Design review of a nanobody against ClgR

The starting design was a 119-residue nanobody modelled against the transcriptional regulator ClgR from Mycobacteriales, with all three CDR loops meeting a surface of helices and their connecting loops. Every structure and binding outcome here was computed, not measured.

Target sequence: MNVALVDDPVRVGATVRALRESNGWALGKFSSVIGMSHGHLANIEAGRKRCTPEMARKIADVLGVPLAAITTGIAPEVIAG

Starting nanobody: QVQLVESGGGLVQPGGSLRLSCAASGSLFSRMNVGWYRQAPGEQRESVASMLAKGLTFYADSVKGRFTISRDNAKNTVALQMNSLKPEDTAVYYCHALLPLEDSVRKYWGQGTQVTVSS

Predicted starting complex, target first:
Amino acid sequence: MNVALVDDPVRVGATVRALRESNGWALGKFSSVIGMSHGHLANIEAGRKRCTPEMARKIADVLGVPLAAITTGIAPEVIAG
Amino acid sequence: QVQLVESGGGLVQPGGSLRLSCAASGSLFSRMNVGWYRQAPGEQRESVASMLAKGLTFYADSVKGRFTISRDNAKNTVALQMNSLKPEDTAVYYCHALLPLEDSVRKYWGQGTQVTVSS
């Protein structure tokens, strides 16, 4: 069973980037803190790849924000209506 | 090191209000992301409100419109105004601070203050 963030990946990526930059972190430093490759994080921030629910929870924890700061919900990916 | 001390918890009736306060030690407070978490018995601790050092605020969906986070960098305090309280808000509330460093983060927790919403 796959679950996904319900939000547009471009919007999620922009939010993650804004939060990272507001804390003064370069992309490489933040990727190291959250345990993600530099390229993968760059793709998430640009909206080229989806941020998984697991990664969204990790990002929110590292930033000290509620998960609601990053996403409005998590739903099964397989059944899109 | 930073120490956080909460106050303002207590027993209140549904629909009532409480204001939690958290005093932080040290000179780095204005650089910290601060916030409030809560934990009800048998549940995981959850973030309810946060404020970044630059002033952006975030709320859990369950508290939006009812809770307001504020901070006072001159007094090294962060507060949570809790209005329209519901029994579901009953929990231990923890003050939390996060200091971003060049290649890591430092997290600090208070000891918690009990909020009980009951008739």

Residues are numbered sequentially along each chain, not by an antibody scheme. In the binder's CDR1, N33 hydrogen-bonded to target N23 and the backbone of target L63. In CDR2, F58 lay against target L19, V65, P66 and A69, while S50 met target V65 and K54 met target S22. Framework S47 rested on target P66.

In CDR3, L98 touched target L63, P100 lay against target N23 and W25, and V105 also leaned on that tryptophan. The backbone of binder L101 hydrogen-bonded to target W25. Binder E102 formed a salt bridge with target K29, and binder K107 engaged both the charge and the backbone of target D61. Each design below carried substitutions in the binder and was compared with the baseline, the best design up to that point.

The first design was S50Y/L101V, replacing the serine beside target V65 and the leucine whose backbone bonded to target W25. Against the baseline, it lost on predicted affinity. No reliable pose emerged. Tyrosine may have crowded the target loop, but neither substitution could be blamed separately.

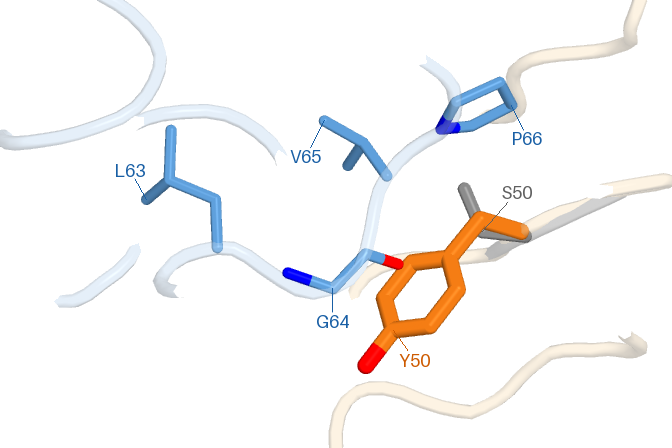
S50Y is overlaid on the earlier pose near target L63 to P66, with the old side chain gray, the new one orange and target residues blue. The close-ups each come from a single predicted structure, whose polar contacts are dashed; some don't hold up in repeat predictions, and the text doesn't count them.

P100E replaced the proline lying against target N23 and W25. In simulations of the complex, it was predicted to bind less favorably than the baseline. The glutamate could not be placed with confidence, though a negative charge may be unwelcome near the backbone carbonyls where that target helix ends.

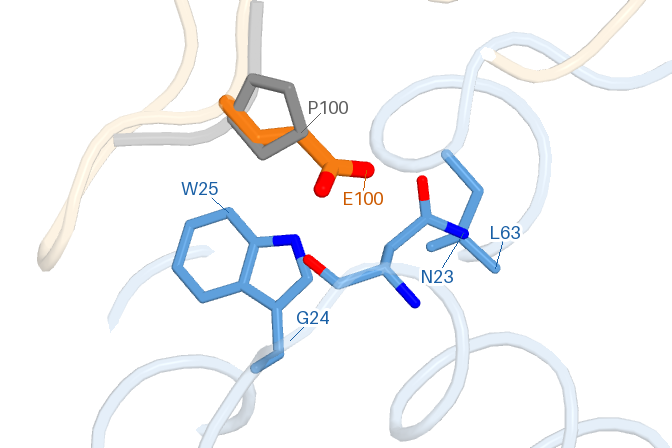
P100E is shown with target N23, G24, W25 and L63.

F58G removed the ring that covered target L19, V65, P66 and A69. This variant probably bound worse, going by the prediction. Its pose was uncertain, but glycine has no side chain and would likely leave this hydrophobic patch uncovered.

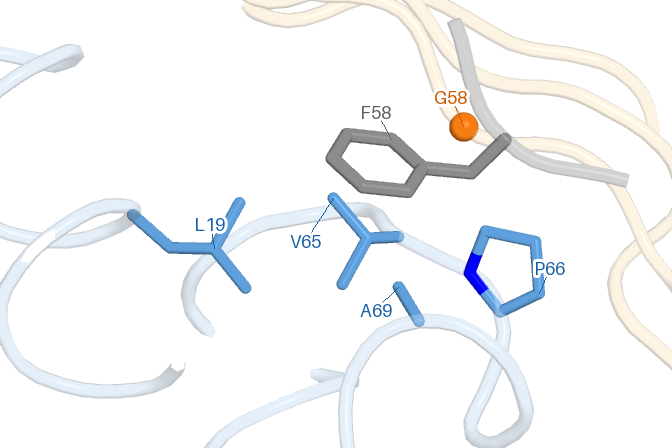
F58G is shown with target L19, V65, P66 and A69.

F58W offered the same patch a larger ring in place of phenylalanine. With it applied, binding was predicted to be reduced. The model gave no dependable arrangement, and the indole may have been too bulky for the space.

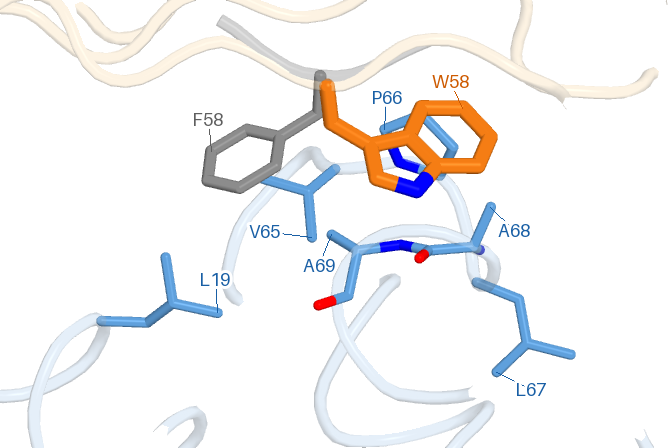
F58W is overlaid on the earlier pose near target L19 and V65 to A69.

S104I changed a CDR3 serine that only grazed target W25 and V33. It amounted to a downgrade in computed binding. No trustworthy pose resulted, and the serine's faint contacts did not explain the loss.

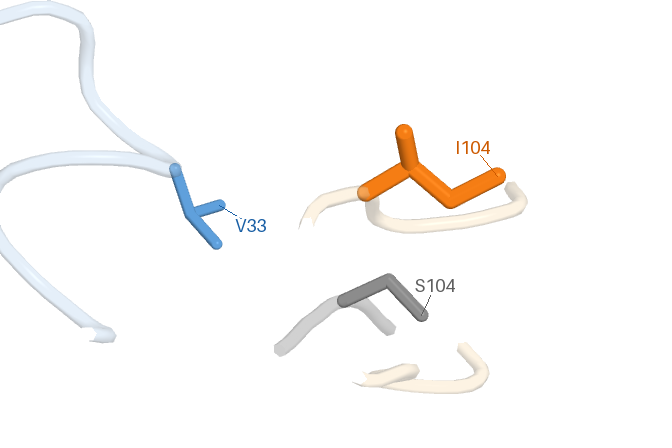
S104I is shown with target V33.

F58L put an aliphatic side chain where phenylalanine had covered the patch around target V65. It roughly tied on predicted affinity, and the starting design remained the baseline. Leucine kept target V65, P66 and A69 but lost L19, while binder S50 gained a hydrogen bond to the backbone of target G64. Taken with glycine and tryptophan, this suggested that the position needed a hydrophobic side chain of moderate size.

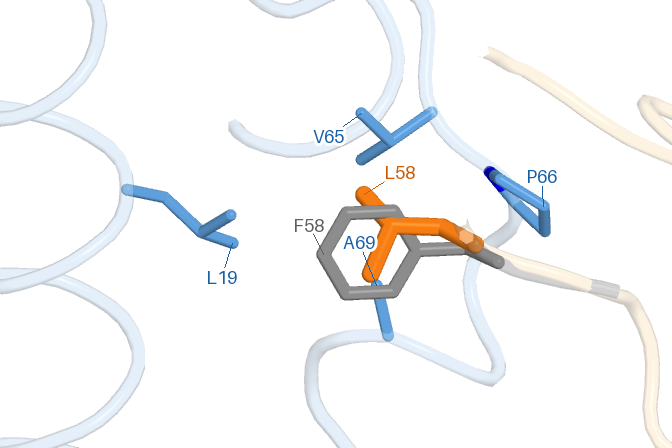
F58L is shown with target L19, V65, P66 and A69.

S50G removed the small side chain resting on target V65. In simulations, the variant was predicted to bind less favorably than the baseline. Its placement was unresolved, so lost contact or added flexibility could only be guessed at as the cause in this background.

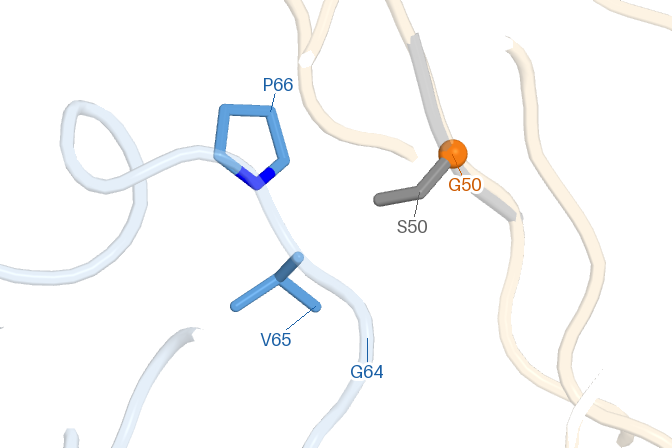
S50G is overlaid on the earlier pose near target G64, V65 and P66.

N33Y/L98Y replaced the asparagine bonded to target N23 and L63, along with the leucine touching target L63. The prediction was that it bound worse. It found no convincing pose. Lost hydrogen bonds and crowding by the rings were both plausible, and the pairing did not separate them.

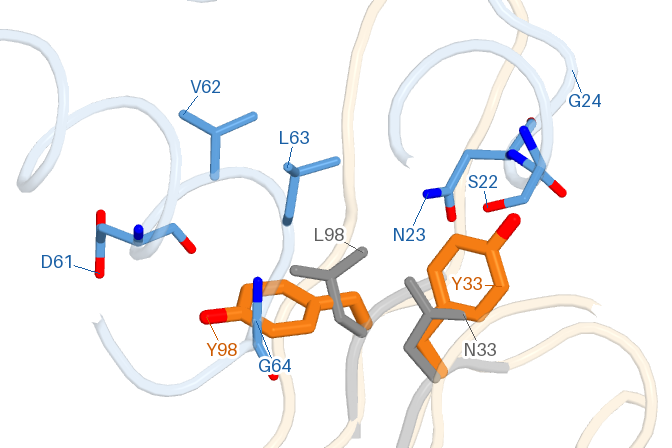
N33Y/L98Y is overlaid on the earlier pose near target S22 to G24 and D61 to G64.

P100R exchanged the proline against target N23 and W25 for a long, positively charged side chain. With it applied, predicted binding was greatly enhanced, and this became the baseline. The arginine hydrogen-bonded to the backbone of target N23 and lay against target W25. Binder D103 gained a salt bridge to target K29, and binder S50 a hydrogen bond to the backbone of target G64. Meanwhile binder L98 left target L63, and binder L101 and K107 lost their hydrogen bonds to target W25 and D61, respectively. The contrast with glutamate suggested that a positive hydrogen-bond donor suited this helix end, although the wider rearrangement may also have contributed.

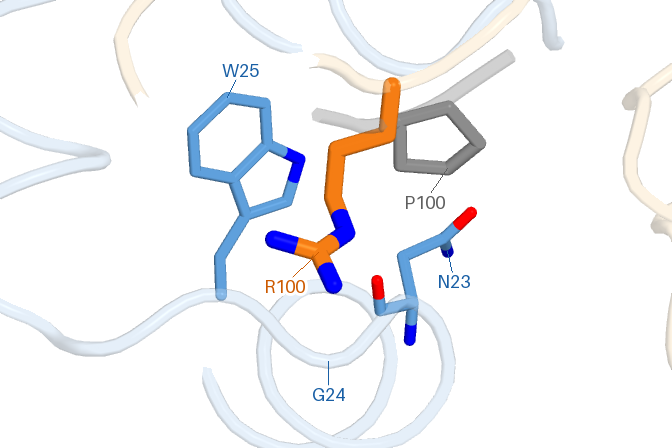
P100R is shown with target N23, G24 and W25.

S50G/D103W, built on P100R, replaced the serine bonded to target G64 and the aspartate paired with target K29. It was an upgrade to modelled binding, and both substitutions were carried forward. The tryptophan lay against target K29 and S32, while the glycine only brushed target G64 and P66. Binder L98 now met target V62, and binder E102 added close contact with target K29. Since S50G alone had fared worse, the broad ring on the target helix was the likelier source of the gain, but it was never tested alone and the background had changed.

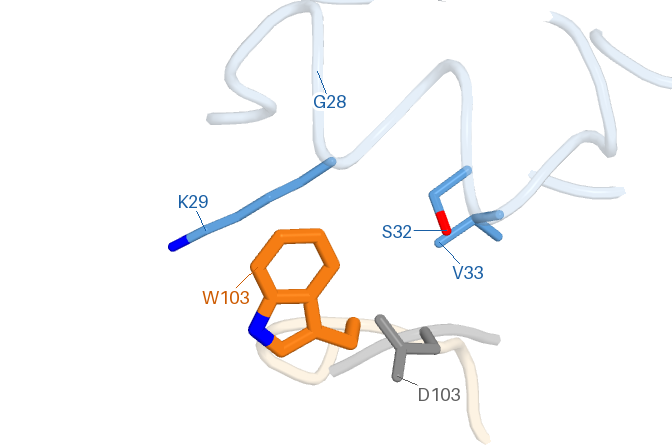
D103W is shown with target G28, K29, S32 and V33.

L52T/L101I altered a CDR2 leucine resting on target N23 and a CDR3 leucine that now only skimmed target W25. Against the baseline, it lost heavily on predicted affinity. No reliable complex was obtained. Both new residues branch close to the backbone, and either might have disturbed its loop.

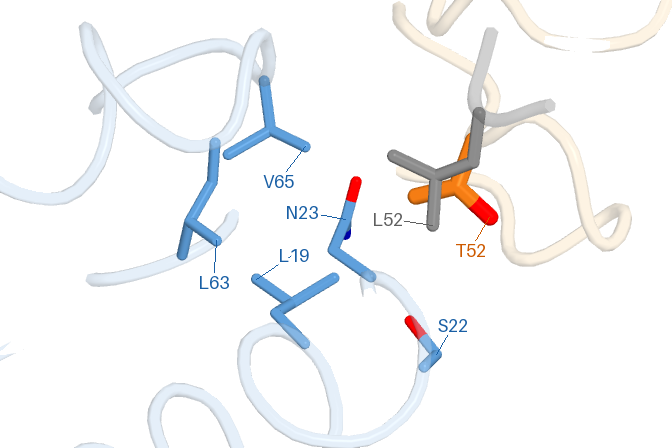
L52T is shown with target L19, S22, N23, L63 and V65.

L101V changed only the leucine skimming target W25. In simulations, it was predicted to bind far less favorably than the baseline. Valine made similarly faint contact, so the contacts did not explain the drop. Every design with valine or isoleucine here had fared worse, which hinted that beta-branching upset the shape of CDR3.

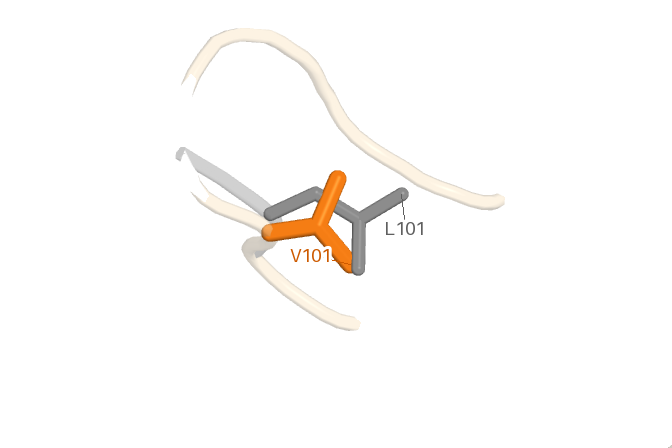
L101V is shown with no target residue close enough to be drawn.

E102Y/W103Y replaced the glutamate paired with target K29 and the tryptophan against target K29 and S32. This variant was expected to bind the target much worse. The tyrosines could not be confidently located. Losing the salt bridge, shrinking the ring, or both could have been responsible.

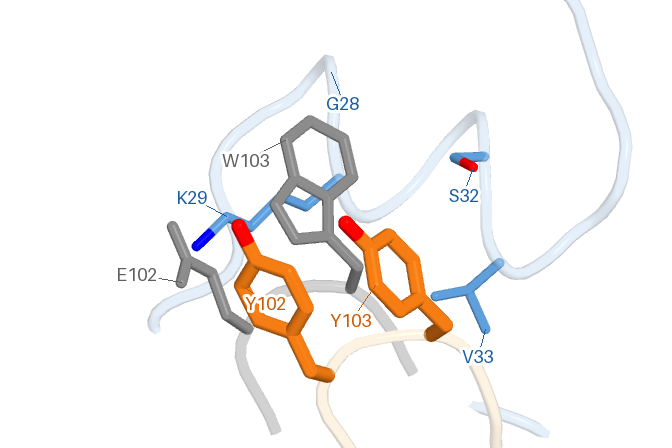
E102Y/W103Y is shown with target G28, K29, S32 and V33.

L52F/L98F put rings in place of the leucines touching target N23 and V62. With both applied, expected binding was sharply reduced. The pose was uncertain, and at least one site may have lacked room for phenylalanine.

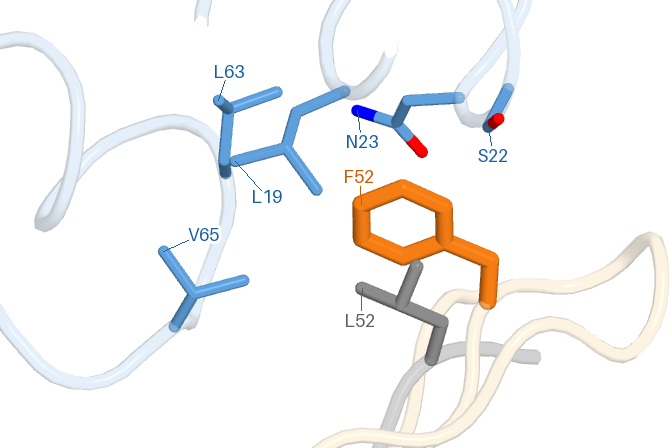
L52F is shown with target L19, S22, N23, L63 and V65.

L98S exchanged the leucine on target V62 for a small polar residue. It was a large downgrade to predicted binding. Serine scarcely reached target V62 and L63, and probably left a nonpolar space poorly filled.

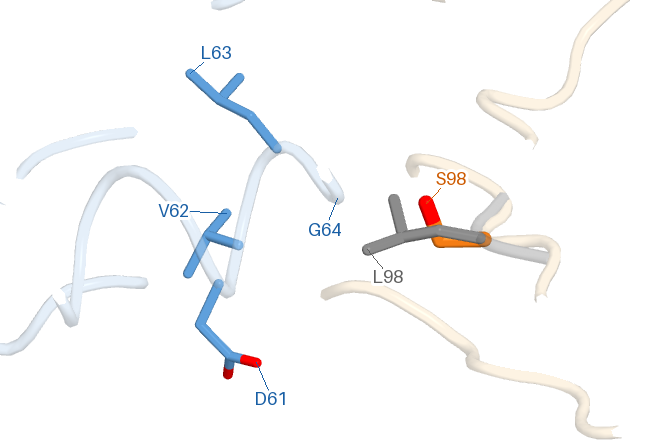
L98S is shown with target D61, V62, L63 and G64.

L98I exchanged the same leucine on target V62 for its isomer. It won on predicted affinity and became the baseline. Isoleucine made only light contact along target D61 to G64, so tighter packing on the target did not explain the gain. It may have kept the hydrophobic bulk that serine lacked while better supporting the base of CDR3.

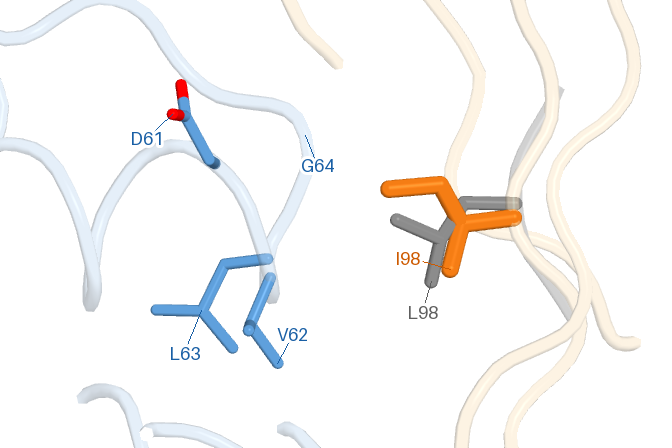
L98I is shown with target D61, V62, L63 and G64.

The best design overall was S50G/L98I/P100R/D103W. It had a confidently modelled interface and was predicted to bind far better than the start.

Final nanobody: QVQLVESGGGLVQPGGSLRLSCAASGSLFSRMNVGWYRQAPGEQRESVAGMLAKGLTFYADSVKGRFTISRDNAKNTVALQMNSLKPEDTAVYYCHAILRLEWSVRKYWGQGTQVTVSS

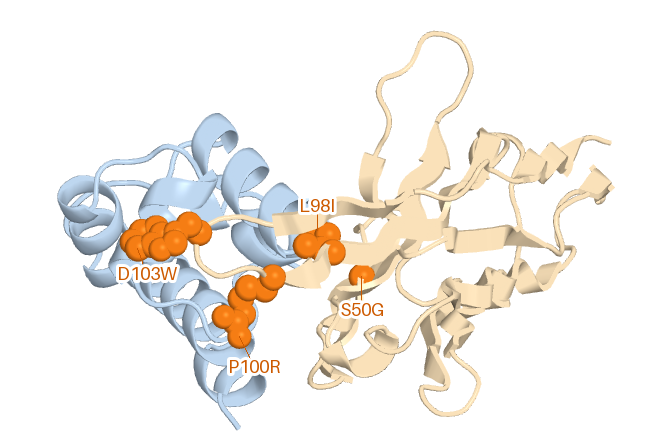
The whole final complex is shown with the target pale blue, the binder pale orange and the side chains that differ from the start as orange spheres.

The predictions favored a binder that covered the target's hydrophobic patch with CDR2 and engaged target N23 to S32 with CDR3. The clearest gain came from arginine at binder position 100, which in the final model bonded to the backbones of target N23 and G24 and lay against target W25. Binder position 58 needed a medium-sized hydrophobic residue, with phenylalanine finally covering target L19, V65, P66, A69 and I74, and leucine doing about as well in the starting background. Isoleucine was favored at binder position 98 and leucine at 101, while binder E102 and W103 together supplied a negative charge and a broad ring at target K29. Binder N33 kept its hydrogen bonds, and binder S47, K54 and V105 their packing, though none was tested alone.

The predictions argued against glycine or tryptophan at binder position 58, serine at 98, glutamate at 100, valine at 101 and isoleucine at 104. Aromatic residues at 33, 50, 52, 98 and 102 fared poorly but were tried only in pairs, and glycine at 50 was accepted only alongside R100 and W103. Binder residues with little target contact could still matter greatly to predicted binding, so they should not be assumed free to change.